Biochemist: How does the starting nanobody sit on its target, the 50S ribosomal protein L31e from Bacteroidota?

The target sequence is MAIAKKKKKAAKKAAAKSILVHPRTGSTKNIDRKNYTAIKNAILTALKGKRALPFSELSREVRVLIRKNNPDFTGSIPWYTISVRLDLETKGIVETVVVKGQKLNRLPR

The starting design is QLQLVESGGGLVQAGGSMRLSCAASRNVEGYERGWHRQAPGKQRELVAKIFYGHPEYADSVKGRFTISRDNTKNTVYLQMNSLKVEDTAVYYCAAEDEFGDKTYWGQGTQVTVSS

Co-folded model of the target and the binder:
Amino acid sequence: MAIAKKKKKAAKKAAAKSILVHPRTGSTKNIDRKNYTAIKNAILTALKGKRALPFSELSREVRVLIRKNNPDFTGSIPWYTISVRLDLETKGIVETVVVKGQKLNRLPR
Amino acid sequence: QLQLVESGGGLVQAGGSMRLSCAASRNVEGYERGWHRQAPGKQRELVAKIFYGHPEYADSVKGRFTISRDNTKNTVYLQMNSLKVEDTAVYYCAAEDEFGDKTYWGQGTQVTVSS
Repeated sequence: MAIAKKKKKAAKKAAAKSILVHPRTGSTKNIDRKNYTAIKNAILTALKGKRALPFSELSREVRVLIRKNNPDFTGSIPWYTISVRLDLETKGIVETVVVKGQKLNRLPR
Repeated sequence: QLQLVESGGGLVQAGGSMRLSCAASRNVEGYERGWHRQAPGKQRELVAKIFYGHPEYADSVKGRFTISRDNTKNTVYLQMNSLKVEDTAVYYCAAEDEFGDKTYWGQGTQVTVSS
């Protein structure tokens, strides 16, 4: 029933979480750890091979990888992608570079 | 240089509905859009925000308020239903770029809910 399903969802939501930290403002977000791991792996795969991508291209690549590798993923893939990639920048794993006024995402050299 | 213009505020009876609009002066498709409010004697608080189709709401407005956006008009909306006297505040729209480097604010619009 809807009430029991809601309680199950709330209990699962309280399980394992990842805290995302914005690299410039310090603001935080809490997301499911399974989703964090899936999106992080997709971001790293998409940026592999010295690629520097604008967010629109990164988001599209991540969506392809998530649909292939994590078909049960729910929620907005682009929202998770930008949220996780900002946390990865805080951790020094992803960087922003500006080329001719355009912000690109890449792995550090 | 981004300008935000709110509209739709005013006086409404408790239990009533109101829709706020906030138009941006240029394309803000990649921006997080939001609404904050400041009641007399209180600090400004988040009401609702939306980013890449993901809405978030303050607990006090969940189920009553709905945030939405129309990127073709660079406009974000706040549909407020079942209004209460405690919803009385100045409502400010906000836009934050997708990398979170800068937040832009509108001038505010007064919402007054009378009993």

Structural biologist: Every structure and outcome here is computed rather than measured. Numbering runs sequentially along each chain, with no antibody scheme. In the nanobody's CDR2 loop, Phe51, Tyr52 and His54 cover a hydrophobic helical patch formed by target Phe55, Pro78, Trp79 and Ile82. In CDR3, Phe99 lies against target Arg85 and Lys103, while Asp101 forms salt bridges with target Arg24 and Lys103.

Biochemist: That is our first parent. What about a round with tyrosine in place of Phe51, threonine in place of His54 and glutamine in place of Asp101?

Structural biologist: It scores below the parent, with no reliable placement on the target. Glutamine cannot keep Asp101's salt bridges, but both residues touching target Trp79 also change, so the cause is unclear.

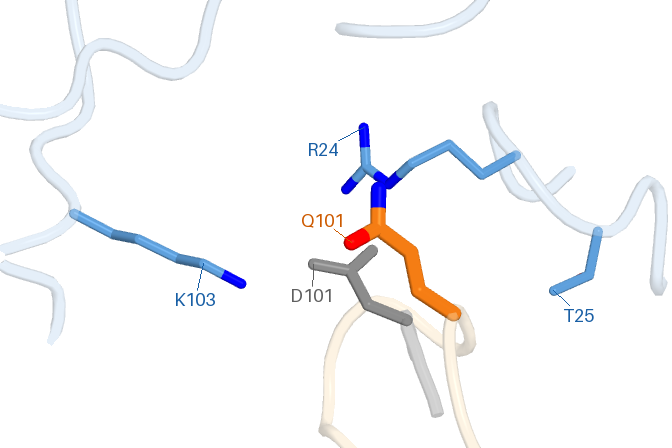
Glutamine (orange) in place of Asp101 (gray), overlaid on the parent's pose, with target Arg24, Thr25 and Lys103 in blue. In every panel, a dashed line is a polar contact in that particular model; the text goes by what most predictions agree on, which may be fewer bonds.

Biochemist: And alanine in place of Tyr52, aspartate in place of Gly53 and tyrosine in place of Phe99?

Structural biologist: This comes out far ahead in the prediction and becomes the parent. Tyr99 keeps the phenylalanine's contacts and adds a hydrogen bond to target Asn105 and a backbone one to target Arg24. Asp53 hydrogen-bonds to target Ser76, where glycine has no lasting contact. Ala52 retains only target Pro78, but the binder's Phe51 now spans the whole hydrophobic patch. No single substitution can take the credit.

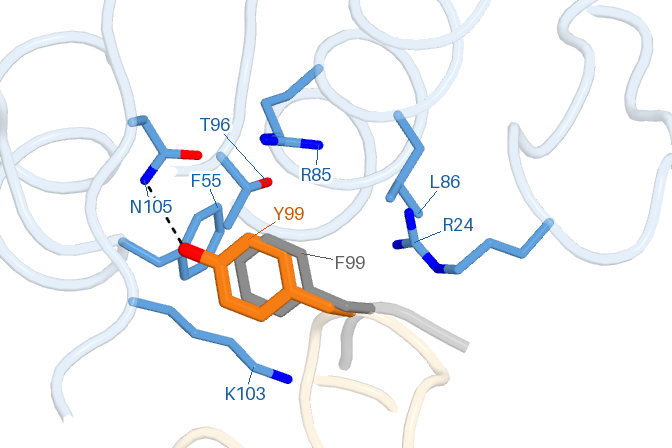
Tyrosine in place of Phe99, with target Arg24, Arg85, Lys103 and Asn105.

Biochemist: What about asparagine in place of Asp53, lysine in place of Glu98 and alanine in place of Gly100?

Structural biologist: The variant is far inferior by the score, and its position is uncertain. The parent's Glu98 rests on target Phe55 and Ile82, and its Gly100 grazes target His22. Removing acids and adding lysine probably suits this basic target poorly.

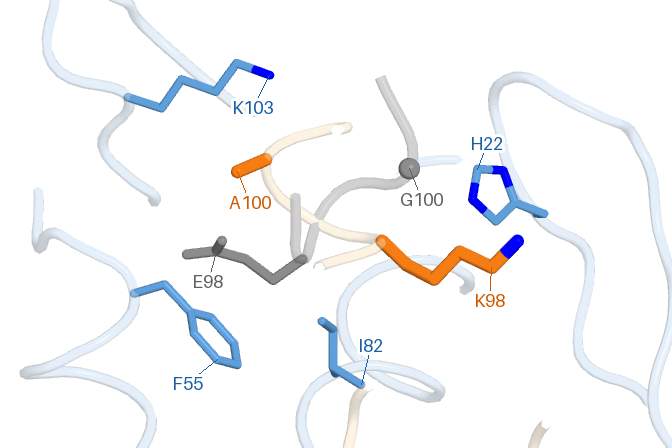
Lysine in place of Glu98 and alanine in place of Gly100, with target His22, Phe55, Ile82 and Lys103.

Biochemist: Leucine in place of Asp53, on its own?

Structural biologist: That is predicted to impair binding greatly. The hydrogen bond to target Ser76 disappears, and leucine finds no lasting partner. The loop serine seems to call for a polar neighbor.

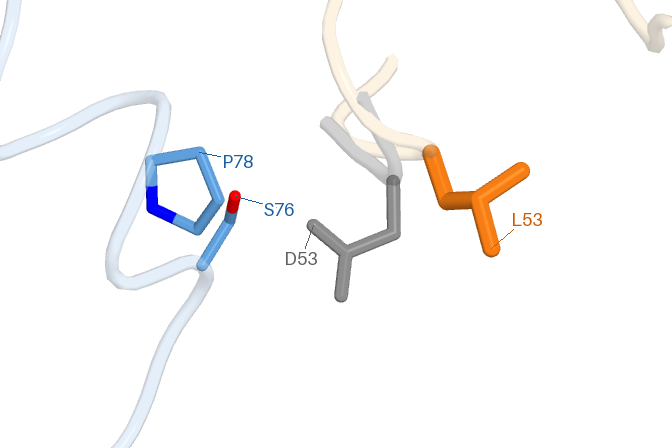
Leucine in place of Asp53, with target Ser76 and Pro78.

Biochemist: How does asparagine in place of Asp101 fare?

Structural biologist: It scores far below the parent, and the model cannot place it reliably. Asparagine has nearly the same shape but no charge, which suggests that the salt bridges to target Arg24 and Lys103 matter.

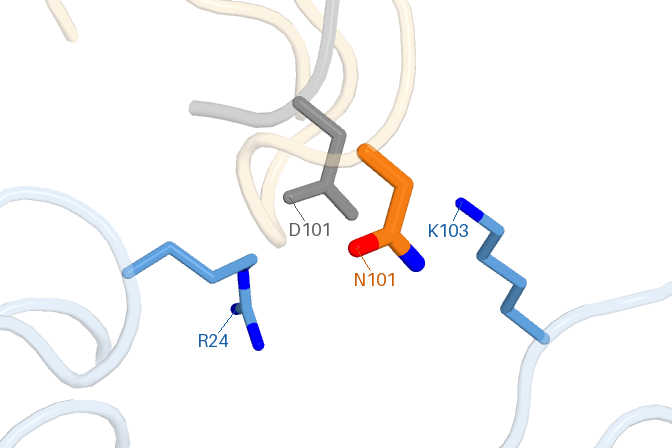
Asparagine in place of Asp101, with target Arg24 and Lys103.

Biochemist: And glycine in place of His54?

Structural biologist: It is much less likely to bind, by the model, and no dependable complex emerges. Glycine removes the ring that rests on target Trp79 and may also loosen CDR2.

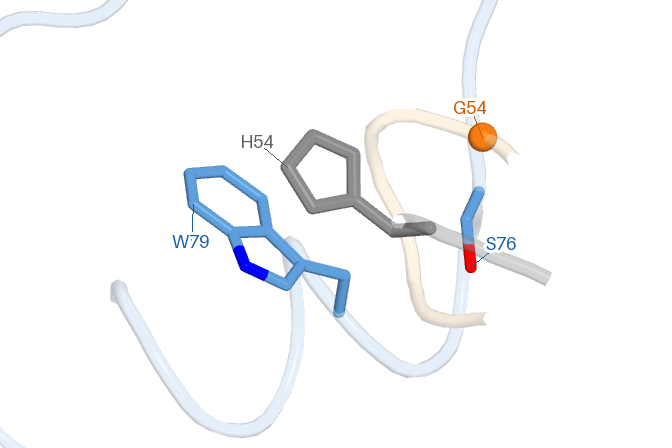
Glycine in place of His54, with target Ser76 and Trp79.

Biochemist: The next round has tyrosine in place of Phe51, valine in place of Glu56 and glutamine in place of Asp101. What happens?

Structural biologist: It comes out far behind in the prediction, without a trustworthy pose. The parent's Glu56 only brushes target Trp79, so the likelier costs are Asp101's lost charge and a hydroxyl added at the hydrophobic patch.

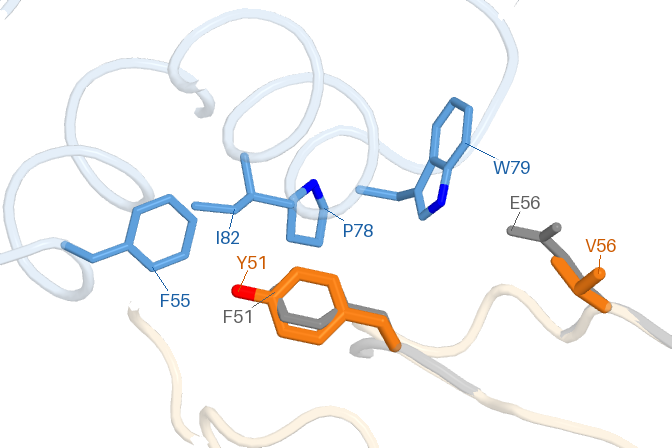
Tyrosine in place of Phe51 and valine in place of Glu56, overlaid on the parent's pose, with target Phe55, Pro78, Trp79 and Ile82.

Biochemist: What of threonine in place of Asp53, phenylalanine in place of Glu98 and tyrosine in place of Asp101?

Structural biologist: Together they score far below the parent. Phe98 keeps the glutamate's packing and adds a backbone hydrogen bond to target His22. But Thr53 loses the bond to target Ser76, and Tyr101 touches target Arg24 and Lys103 without salt bridges. Those losses may outweigh the gain.

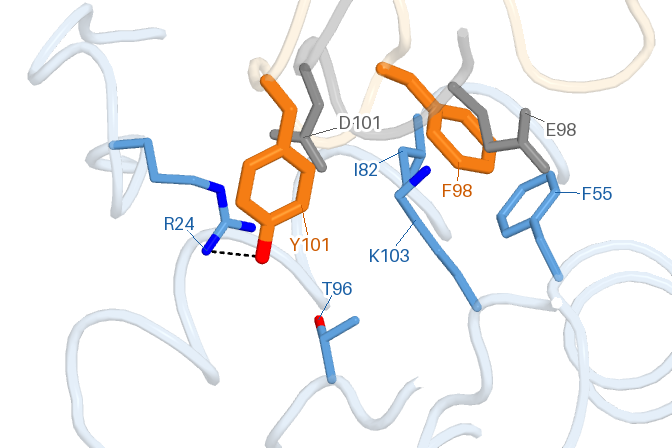
Phenylalanine in place of Glu98 and tyrosine in place of Asp101, with target Arg24, Phe55, Ile82 and Lys103.

Biochemist: And tyrosine in place of Glu56, leucine in place of Tyr99 and glutamate in place of Asp101?

Structural biologist: This is far inferior by the score, with no settled placement. Glutamate preserves the charge but reaches farther, and leucine's side chain cannot hydrogen-bond to target Asn105. The round does not separate the effects.

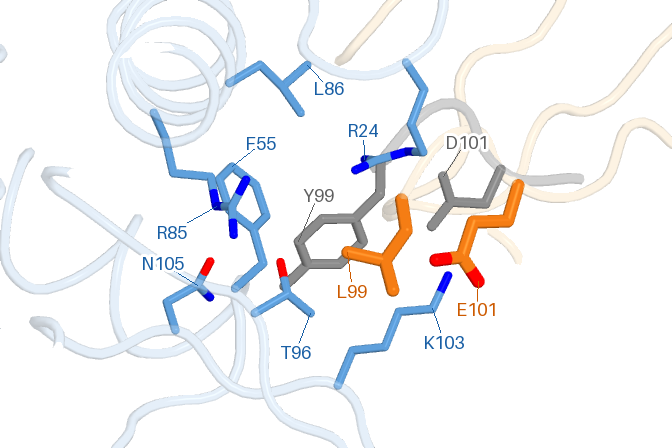
Leucine in place of Tyr99 and glutamate in place of Asp101, overlaid on the parent's pose, with target Arg24, Arg85, Lys103 and Asn105.

Biochemist: What about just isoleucine in place of Phe51?

Structural biologist: It is predicted to impair binding severely. Ile51 keeps target Trp79 and Ile82 but loses target Phe55 and Pro78. The nanobody shifts, and CDR3 gives up contacts with target His22, Arg24 and Arg85. The broad ring appears to position the whole binder.

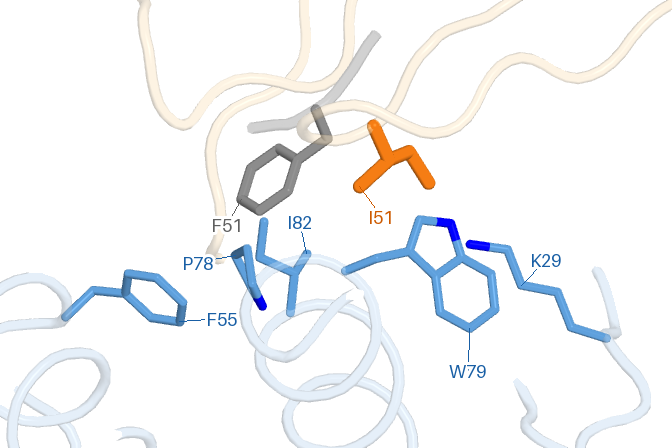
Isoleucine in place of Phe51, with target Phe55, Pro78, Trp79 and Ile82.

Biochemist: And threonine in place of the binder's Pro55?

Structural biologist: That scores above the parent and is carried forward. Neither residue holds a target contact, so the effect looks indirect. Nearby, His54 gains a hydrogen bond to target Trp79 and Asp53 settles against target Ser76, while Tyr99 in CDR3 reaches target Ile82. Removing proline's constraint may let CDR2 fit more closely.

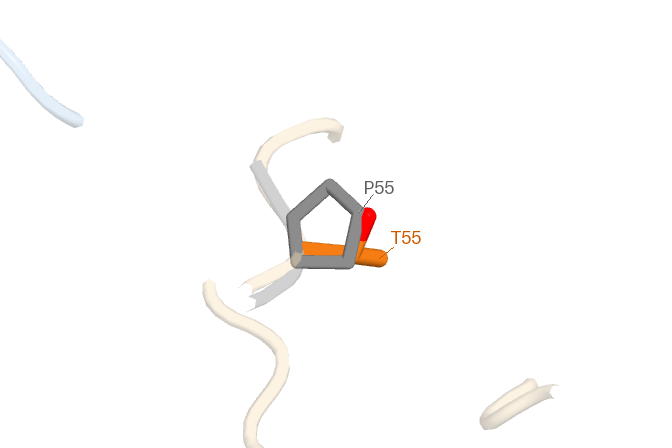
Threonine in place of Pro55, with no target residue near enough to draw.

Biochemist: On this parent, what does asparagine in place of Asp101 do?

Structural biologist: It comes out behind in the prediction, though less sharply than before. Asn101 hydrogen-bonds to target Arg24, and the binder's Tyr99 makes a backbone bond there too, but these apparently do not replace the salt bridges.

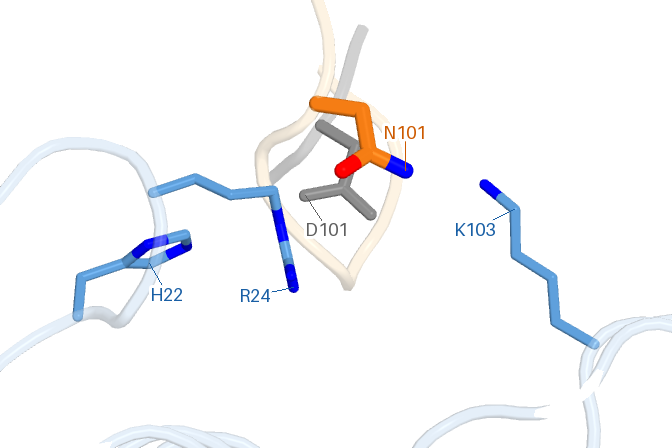
Asparagine in place of Asp101, with target His22, Arg24 and Lys103.

Biochemist: How about tyrosine in place of Ala52?

Structural biologist: It is superior by the score and becomes the parent. Restoring the starting residue keeps the contact with target Pro78 and adds target Phe55, probably covering hydrophobic surface that alanine leaves open.

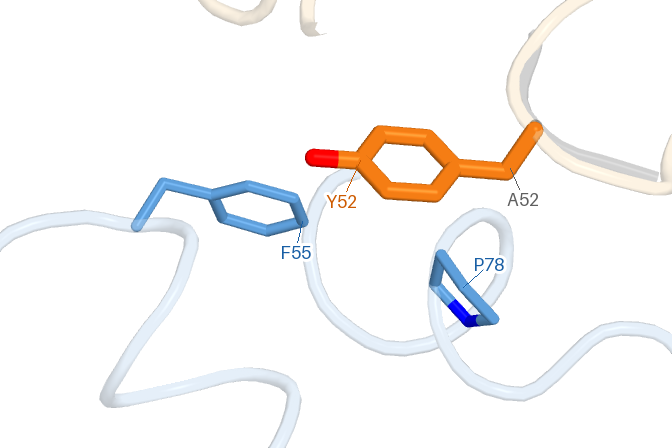
Tyrosine in place of Ala52, with target Phe55 and Pro78.

Biochemist: Then tryptophan in place of Phe51, arginine in place of Tyr52 and arginine in place of Gly100?

Structural biologist: By the model, this is much less likely to bind. Trp51 and Arg52 touch the same target residues as their predecessors, so those contacts explain little. Arg100 gains a backbone hydrogen bond to target His22 but sits near target Lys29, where like charges may repel.

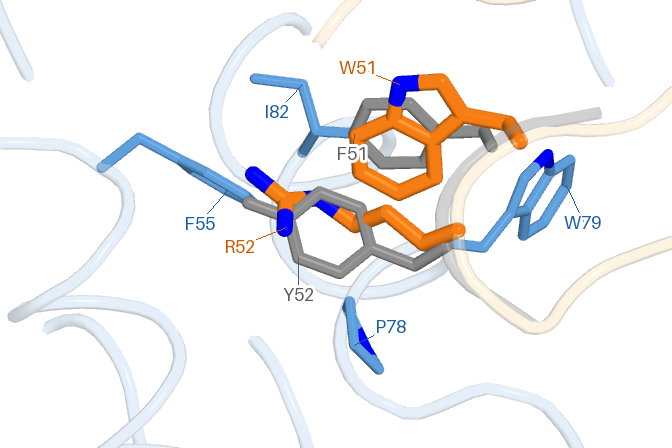
Tryptophan in place of Phe51 and arginine in place of Tyr52, with target Phe55, Pro78, Trp79 and Ile82.

Biochemist: What does serine in place of Tyr99 do?

Structural biologist: It scores far below the parent. The backbone bond to target His22 survives, but contacts with target Phe55, Ile82, Arg85, Lys103 and Asn105 vanish. A hydroxyl seems insufficient without the ring's reach and surface.

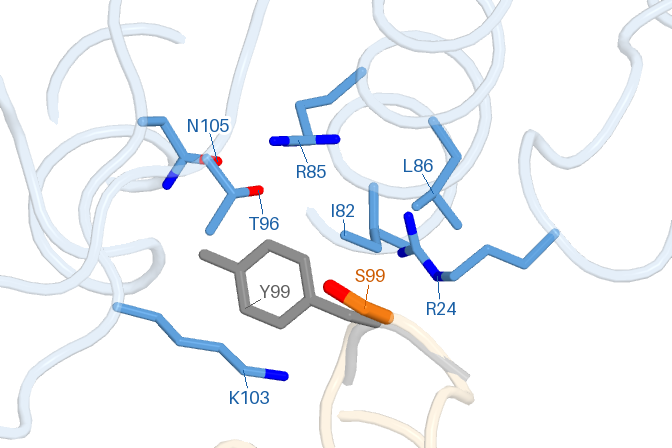
Serine in place of Tyr99, with target Ile82, Arg85, Lys103 and Asn105.

Biochemist: And aspartate in place of Tyr99?

Structural biologist: It is inferior to the parent by the score, though less so than serine. Asp99 forms salt bridges with target Arg85 and Lys103 and touches target Leu86. These may partly offset losing the ring's packing and the bond to target Asn105.

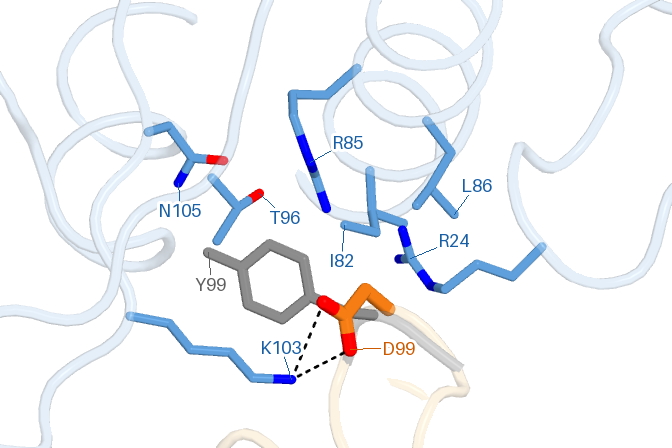
Aspartate in place of Tyr99, with target Arg85, Leu86, Lys103 and Asn105.

Biochemist: What about tyrosine in place of Phe51, serine in place of Asp53 and asparagine in place of Tyr99?

Structural biologist: That comes out far behind in the prediction. The binder's Tyr51 and Tyr52 both miss target Phe55, and Ser53 only grazes target Ser76. Asn99 makes backbone bonds to target Arg24 and Arg85 but sheds most of the tyrosine's packing, and Asp97 loses its salt bridge to target Lys103. Either loop could be responsible.

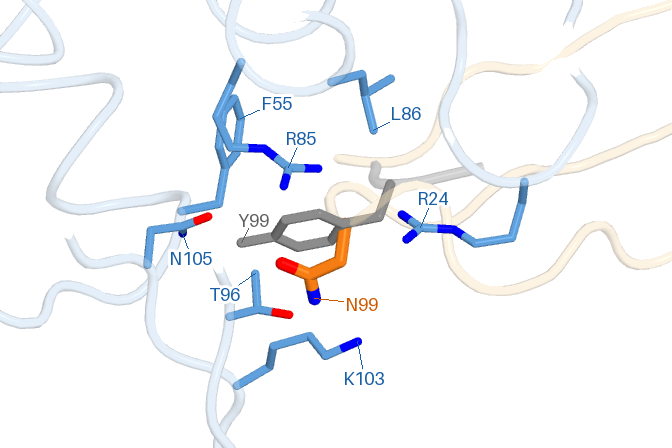
Asparagine in place of Tyr99, with target Arg24, Arg85, Lys103 and Asn105.

Biochemist: Which design is best overall?

Structural biologist: The one with aspartate in place of Gly53, threonine in place of Pro55 and tyrosine in place of Phe99, which scores far above the start and has a confidently predicted interface.

Its sequence is QLQLVESGGGLVQAGGSMRLSCAASRNVEGYERGWHRQAPGKQRELVAKIFYDHTEYADSVKGRFTISRDNTKNTVYLQMNSLKVEDTAVYYCAAEDEYGDKTYWGQGTQVTVSS

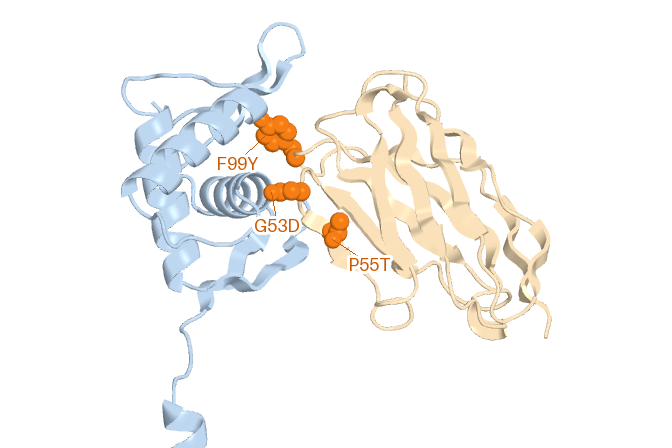
The final complex, target pale blue and binder pale orange, with side chains that differ from the start as orange spheres.

Biochemist: So what does this target want from a binder?

Structural biologist: The predictions favor aromatic rings on its hydrophobic patch and acids beside its basic residues. In CDR2, that means phenylalanine at 51, tyrosine at 52, aspartate at 53 for target Ser76 and histidine at 54 for target Trp79, followed by threonine rather than proline. In CDR3, they favor tyrosine at 99, which combines broad packing with a hydrogen bond, and aspartate at 101 for target Arg24 and Lys103. They disfavor shrinking the rings, making position 53 hydrophobic or neutralizing 101. Added positive charge also looks unfavorable, though that evidence comes only from combined substitutions.